A minibinder against the DNA adenine methylase of Streptococcus pneumoniae

A phenylalanine on one of the target's helices lay at the heart of this site, surrounded by nonpolar side chains of the binder. The target was DNA adenine methylase from Streptococcus pneumoniae, possibly just one domain of it, and the binder had 63 residues in three helices. All structures and binding effects described here were predicted, and experiments might show otherwise.

Target sequence: MAVNLANINKSKTKKYIINDISEEVIDFYKYLESQEDVTVFLDKVEKAIEFYKLSNTQKYSYAHYGVNSSTGLGSYNKEAFLKLRQDYNKKNYNKFDKEVLFYLLIVFGFNNQIRFNNKGEYNLPVGKRDFNANMKSKLITFIQGLQNYNFVIQSCDFRKT

Starting binder: SEEFAEAFLRALQIFVQLTSKDEDDKEAQKMAEELMKAFFKYLKTGDDEKFFKFLDKMEKKLQ

Computed backbone of the complex, before any changes:
């Protein structure tokens, strides 16, 4: 059964689905928190975007990709996204960490949704957006904020996954 | 905890959705800042009920 976390309203179904992916989510959280230099994660993300030949609207316009903001980047990114998704789902992490690929699936995926099947496979199609300048700026602030709360996080039980 | 994993997952999805919009979308920018502030307060307080109500509101706005 395909799972869409944004649409889950039933307590039992919601709890079961979160348990299925909680390890990946906590792993991602710990990964971001461990980035003492925020630019290290950003560099890995941007290098992965370049490797998969995904769009880069920090550097180029929508017109460069033959689209407009209404139609979005999906047509350009479709093949690249399928390769990204395949590598993540087949656990091919020899070029990039699992956590980098996980983040890219959310960024480039349909409506930025976090949705996995019961085998832990990402199952959504490509979305309309990419890792744009606004997202990069806000991500820097977010990661820095996580690091400022590290002793509060040490007392949280999220580490009991 | 299961609560923390849910909180972070939902916050992350909303955060990426909001920040993917144009920088000129002042409502999305404000909502992203409100989300970050609420999440960091949640990290400090551990108040699941308050934060999950906040997430419900944000998700409804994004539908």

That phenylalanine, target Phe142, met the binder's Phe8 and Phe15 from the first helix and Met36, Phe39 and Phe40 from the second. Every mutation below was made in the binder, and each variant was built on and compared with the best design so far, initially the starting one.

1. Gln29Leu replaced a hydrogen-bond partner of target Lys138, and Leu43Trp enlarged a residue that grazed target Tyr29, Leu146, Tyr149 and Ile153. The pair was expected to make little difference and was not kept. Leu29 rested against target Asn134 and Lys138, and Trp43 against Tyr149 and Ile153. New salt bridges, from binder Asp22 to target Arg129 and binder Glu33 to target Lys138, may have offset the lost hydrogen bond.

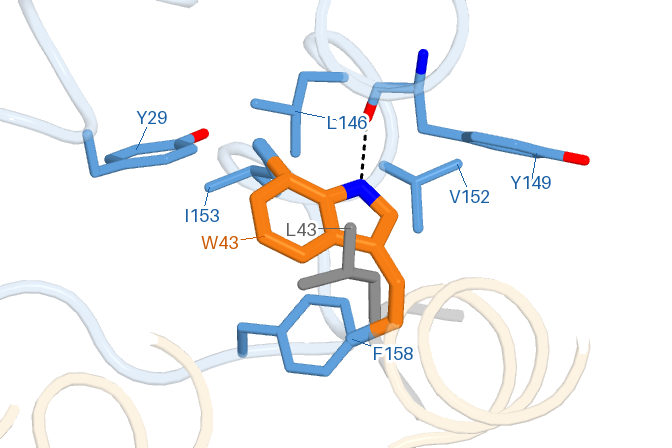
Leu43Trp near target Tyr29, Tyr149 and Ile153, with the old side chain gray, the new one orange and target residues blue. These views use one predicted model apiece and draw its polar contacts as dashes; the discussion ignores those that don't recur across predictions.

2. Phe15Arg altered a ring lying against target Lys138, Leu139 and Phe142. Gln17Leu removed an amide that touched target Asn112 and hydrogen-bonded to the backbone of Asn111. Together they were expected to hurt binding badly. No reliable placement of the binder emerged. Arginine probably suited neither the nonpolar patch nor the neighboring positive lysine, though the loss of Gln17 could also have mattered.

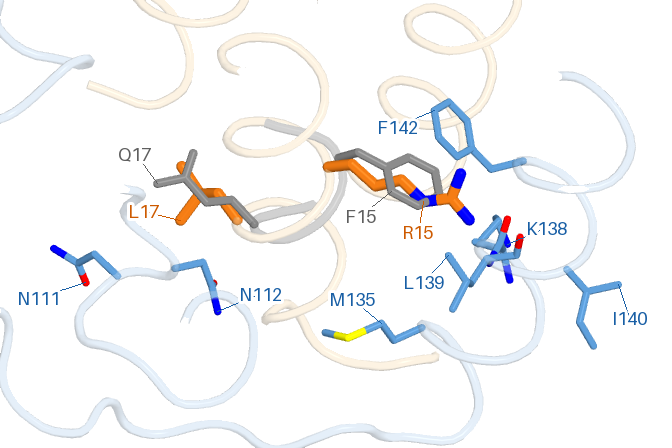
Phe15Arg and Gln17Leu, laid onto the earlier design's pose, near target Asn111, Asn112, Lys138 and Phe142.

3. Ser1Asn changed a terminal residue with no lasting target contact, while Val16Tyr changed one nestled among target Ile106, Val107, Asn112 and Met135. A large loss of binding was predicted, and the complex could not be modelled with confidence. The likelier cause was the tyrosine, whose ring may have been too big for the space around valine.

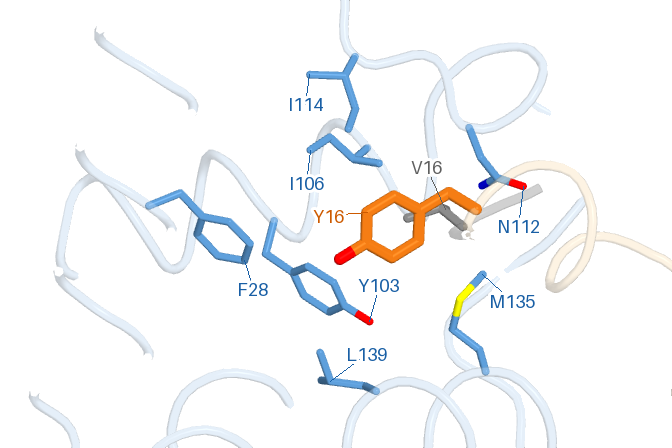
Val16Tyr among target Ile106, Asn112 and Met135.

4. Leu9Trp enlarged a residue touching target Ile21, Val25 and Ile114. Phe40Tyr added a hydroxyl to a ring beside target Phe142, Gly145, Leu146 and Tyr149. These mutations were expected neither to help nor to hurt appreciably, and were set aside. Both new residues kept the old partners, and Tyr40 added a hydrogen bond to the backbone of target Phe142. Both positions apparently had room to spare.

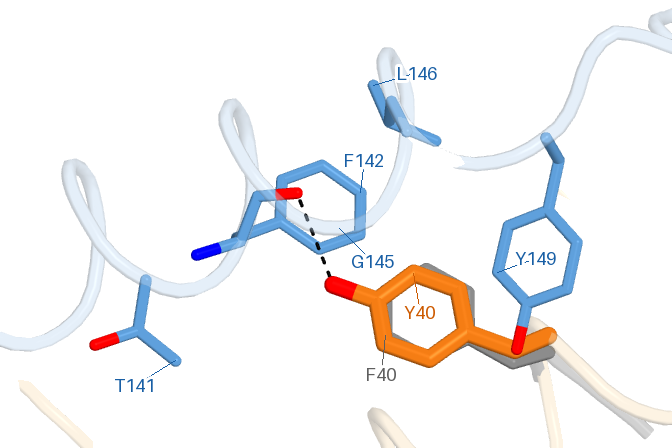
Phe40Tyr beside target Phe142, Gly145, Leu146 and Tyr149.

5. Phe8Met removed a ring set among target Val25, Phe28, Tyr29 and Phe142. Gln13Thr shortened a residue that touched target Gln113 and hydrogen-bonded to the backbone of Ile114, and Thr19Gln lengthened one near target Asn134, Met135 and Lys138. The combination was expected to hurt severely. Met8 shifted toward target Ile26 and Ile153, losing Phe28 and Phe142, while Thr13 only brushed Ile114. Gln19 kept the old contacts, which pointed to the other mutations as likelier causes.

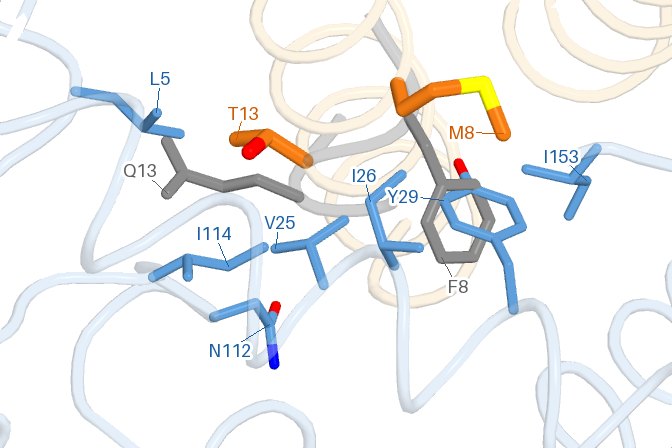
Phe8Met and Gln13Thr near target Val25, Ile26, Tyr29 and Ile114.

6. Leu9Ile reshaped the side chain against target Ile21, Val25 and Ile114, and Arg10Asn removed a positive charge close to target Lys14. Predicted binding stayed about level, so the starting design remained the best so far. The binder shifted, with Ile9 meeting target Ser22 and Val25 and Asn10 making no steady contact. Any relief of charge repulsion may have been cancelled by the altered packing.

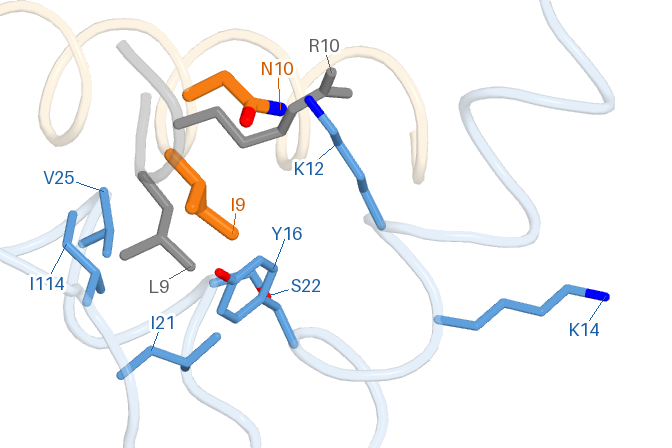
Leu9Ile and Arg10Asn near target Lys14, Ile21, Ser22 and Val25.

7. Ser1Phe put a ring on the free terminus, and Gln13Asn shortened the residue bonded to the backbone of target Ile114. This variant was expected to hurt binding. Phe1 reached target Ile26 and Phe158, but Asn13, though still touching Ile114, lost the hydrogen bond. The shorter amide probably could not span the gap, and the new terminal contacts did not appear to compensate.

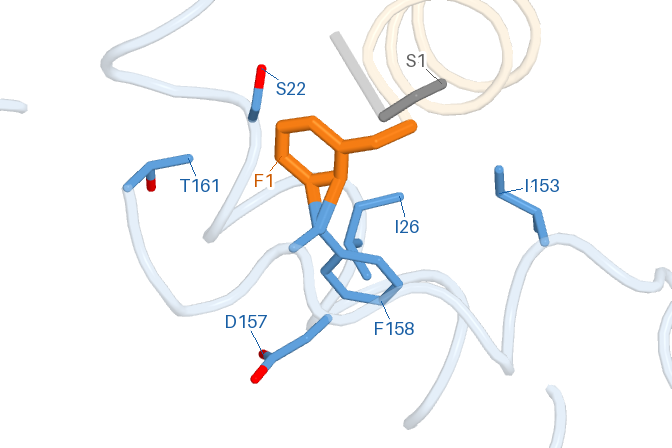
Ser1Phe near target Ile26 and Phe158.

8. Arg10Val removed the charge near target Lys14, and Leu12Gln made polar a residue in contact with target Phe28, Ile106 and Ile114. The expected harm was large, and the binder found no dependable position. Since Arg10 had been replaced without net cost in variant 6, suspicion fell on Gln12, whose amide would have found few hydrogen-bond partners among those hydrocarbon side chains.

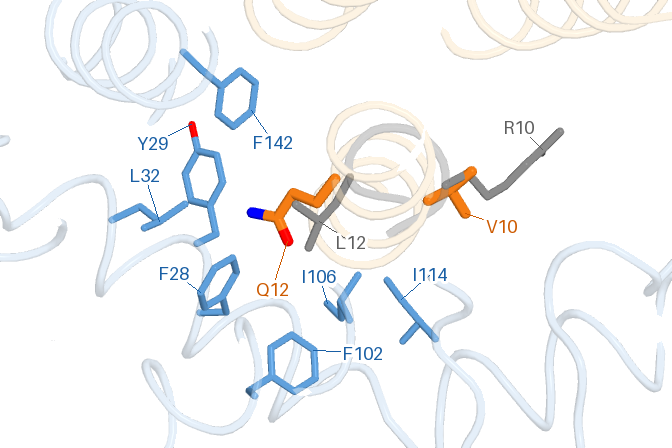
Leu12Gln and Arg10Val, laid onto the earlier design's pose, near target Phe28, Ile106 and Ile114.

9. Glu2Met changed a neighbor of target Asn19, and Val16Ala trimmed the residue against target Ile106, Val107, Asn112 and Met135. Thr19Glu placed a charge beside target Met135 and Lys138. The set was expected to hurt greatly, and its binding mode was uncertain. Alanine may have left a cavity, or glutamate may have been partly buried, but their effects could not be separated.

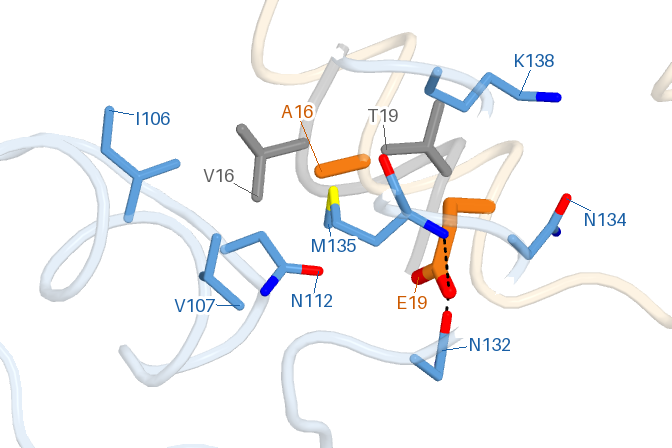
Thr19Glu and Val16Ala near target Ile106, Val107, Met135 and Lys138.

10. Leu12Glu put an acid against target Phe28, Ile106 and Ile114. Lys21Met altered a loop residue whose backbone hydrogen-bonded to target Asn134. Predicted binding fell sharply, with no convincing arrangement of the complex. Methionine could in principle have kept a backbone bond, so the cost of taking a carboxylate out of water at position 12 was the more plausible explanation.

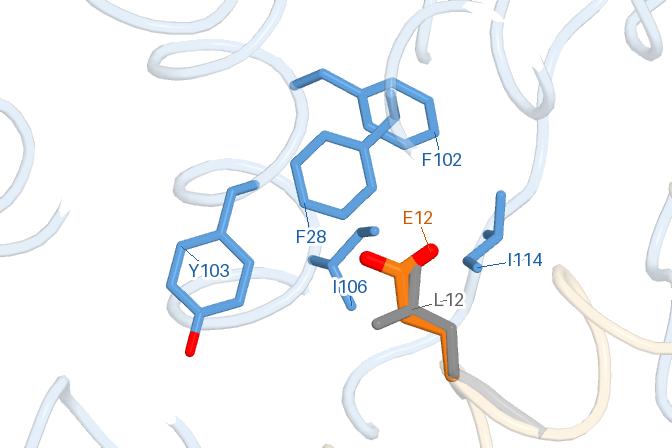
Leu12Glu, laid onto the earlier design's pose, near target Phe28, Ile106 and Ile114.

11. Asp22Pro in the loop and Phe52Met in the third helix changed residues without steady target contacts. Gln29Asn shortened the hydrogen-bond partner of target Lys138. These mutations were expected to help, and all were carried forward as the best design so far. Asn29 hydrogen-bonded to both target Asn134 and Lys138, Pro22 lightly touched Asn134, and Met52 stayed off the target. The shorter amide may have fitted this polar edge better, and proline may have stiffened the loop, but neither was tested alone.

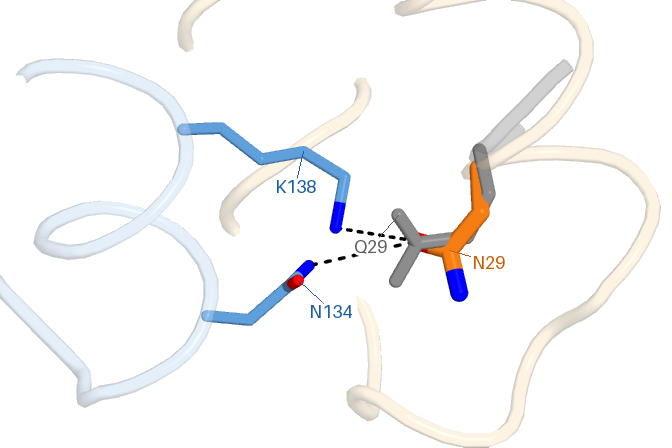
Gln29Asn beside target Asn134 and Lys138.

12. Phe15Glu replaced the ring against target Lys138 and Phe142, Gln17Leu changed a neighbor of target Asn112, and Glu59Lys reversed a charge with no steady target contact. They were expected to do serious harm, and no trustworthy complex was obtained. With both charges faring poorly at position 15, nonpolar contact seemed more important than pairing with the lysine. Gln17Leu accompanied both attempts, however, and could have shared the blame.

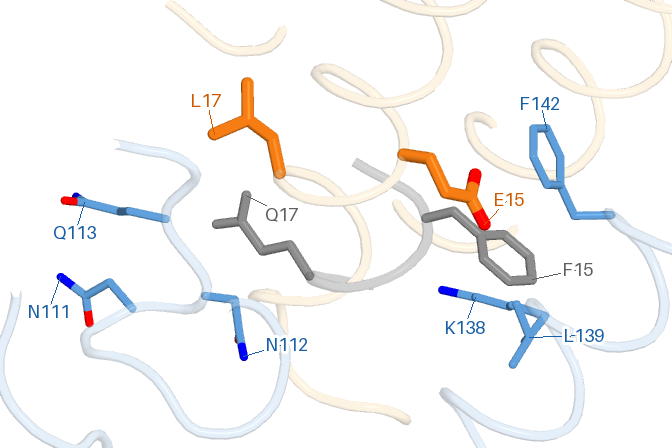
Phe15Glu and Gln17Leu near target Asn112, Lys138 and Phe142.

13. Phe8Gln, Leu9Tyr and Leu12Ala altered neighbors on the first helix. Phe8 had touched target Val25, Phe28, Tyr29 and Phe142, Leu9 had touched Ile21, Val25 and Ile114, and Leu12 had touched Phe28 and Ile106. Binding was expected to suffer heavily, and the binder's placement was unresolved. Position 9 had already accepted tryptophan, so the loss of nonpolar bulk at 8 and 12 was the likelier cause.

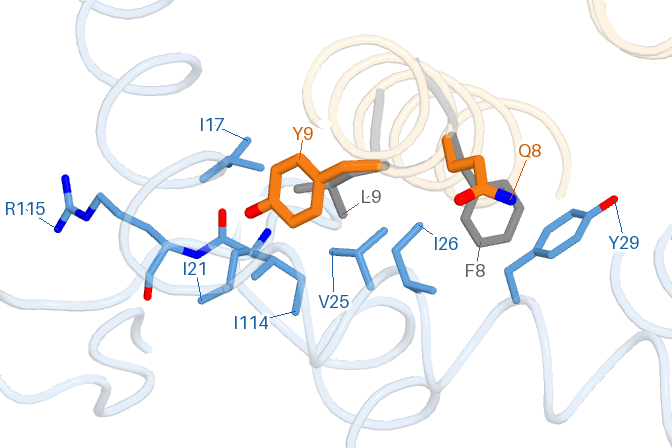
Phe8Gln and Leu9Tyr, laid onto the earlier design's pose, near target Ile21, Val25, Tyr29 and Ile114.

14. Gln17His changed the residue beside target Asn112, and Leu43Val shortened one touching target Tyr149 and Ile153. No real change in binding was expected, and neither mutation was kept. His17 hydrogen-bonded to target Asn112, while Val43 retained only Ile153. Either a small gain balanced a small loss, or both positions were forgiving.

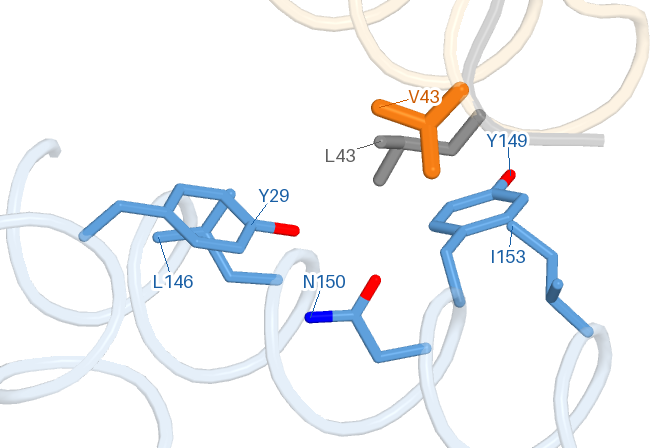
Leu43Val near target Tyr149 and Ile153.

15. Ala5Leu enlarged a residue facing target Ser22, Val25 and Ile26, and Val16Leu enlarged the one among target Ile106, Val107, Asn112 and Met135. The pair was expected to hurt substantially. Leu5 kept only Ile26, Leu16 lost Val107, and binder Phe4 and Leu9 also lost contacts. The extra bulk probably pushed the first helix out of its close fit, although both substitutions were nonpolar.

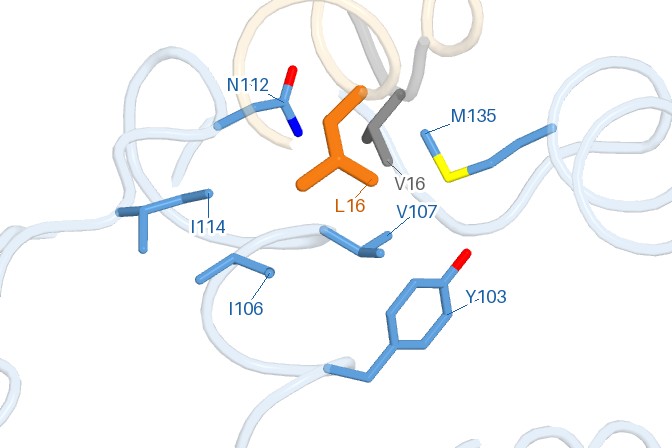
Val16Leu among target Ile106, Val107, Asn112 and Met135.

16. Glu33Asp shortened an acid in the second helix, and Asp48Ser removed one from the third. Neither original residue had a steady target contact. This variant was expected to help and became the best design so far, with both mutations retained. Asp33 formed a salt bridge with target Lys138, Ser48 stayed off the target, and binder Phe8 and Leu43 gained contact with target Leu146. The bridge plausibly contributed, though a similar one had brought no net gain in variant 1, and an indirect effect of Ser48 remained possible.

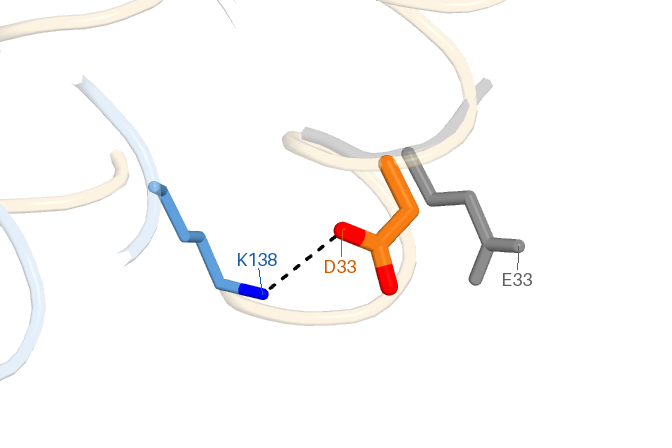
Glu33Asp beside target Lys138.

17. Ala5Glu introduced a charge against target Ser22, Val25 and Ile26, and Tyr42Gln replaced a ring that skimmed target Ile153. A steep drop in binding was predicted. Glu5 lost Val25, Gln42 made no steady contact, and binder Phe8 and Leu12 lost target Leu146 and Ile106, respectively. Glutamate was probably too large and polar for this close approach, although Tyr42 may also have supported the binder's fold.

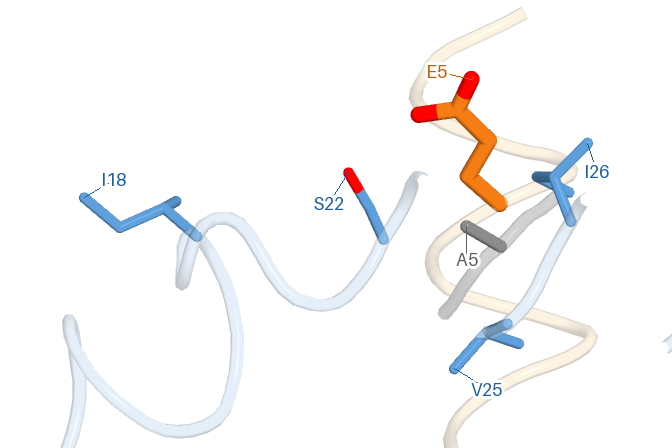
Ala5Glu near target Ser22, Val25 and Ile26.

18. Ala5Leu again enlarged the residue facing target Ser22, Val25 and Ile26. Gln13Met removed the amide bonded to the backbone of target Ile114, and Leu43Tyr changed a residue against target Leu146, Tyr149 and Asn150. On balance they were expected to hurt. Leu5 kept the old partners, and Tyr43 hydrogen-bonded to target Tyr29 and the backbone of Leu146. However, Met13 lacked the Ile114 bond, and binder Phe8 lost target Val25 and Leu146. These losses may have outweighed the new bonds.

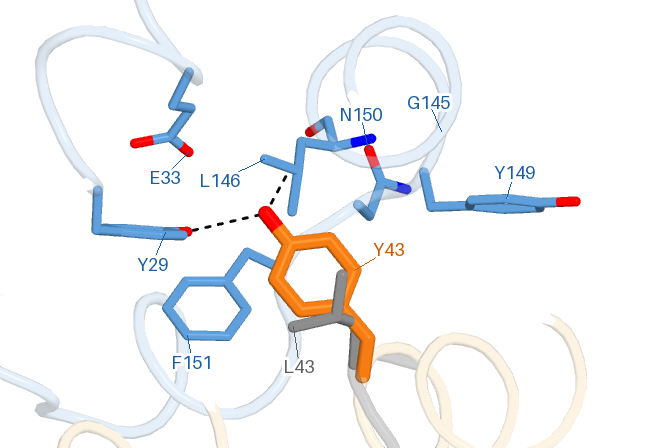
Leu43Tyr near target Tyr29, Leu146 and Tyr149.

The best design overall was variant 16, which carried Asp22Pro, Gln29Asn, Glu33Asp, Asp48Ser and Phe52Met. It was predicted to bind far better than the starting design, through a confidently modelled interface.

Final binder: SEEFAEAFLRALQIFVQLTSKPEDDKEANKMADELMKAFFKYLKTGDSEKFMKFLDKMEKKLQ

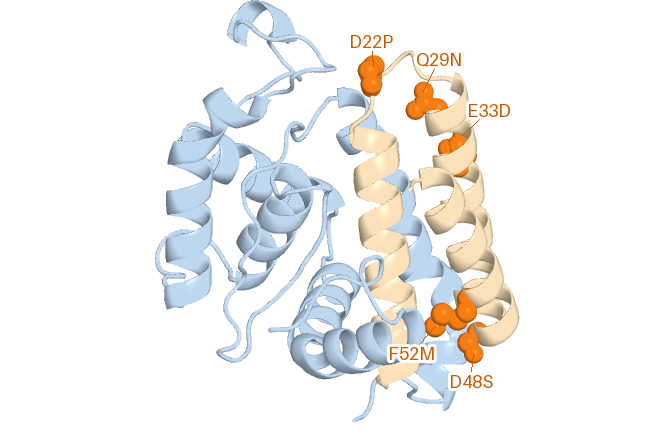
The whole final complex, with the target pale blue, the binder pale orange and side chains that differ from the start as orange spheres.

Because mutations always came in groups, the preferences of single positions remained inferences. The predictions favored a closely fitted, largely nonpolar first helix: aromatic rings at binder positions 8 and 15 against target Phe142, leucine at 12 against target Phe28 and Ile106, alanine at 5 and valine at 16. Glutamine at 13 supplied a hydrogen bond to the backbone of target Ile114 that no replacement kept. In the second helix, Met36, Phe39 and an aromatic ring at 40 completed the cover over target Phe142, while positions 9 and 43 accepted several nonpolar shapes.

At the polar edge, the predictions favored short partners for target Asn134 and Lys138, namely Asn29 and Asp33, in a design that also had proline in the loop. They disfavored variants with charged or polar side chains at 8, 12 or 15, extra bulk at 5, a change of size at 16, or the loss of glutamine at 13.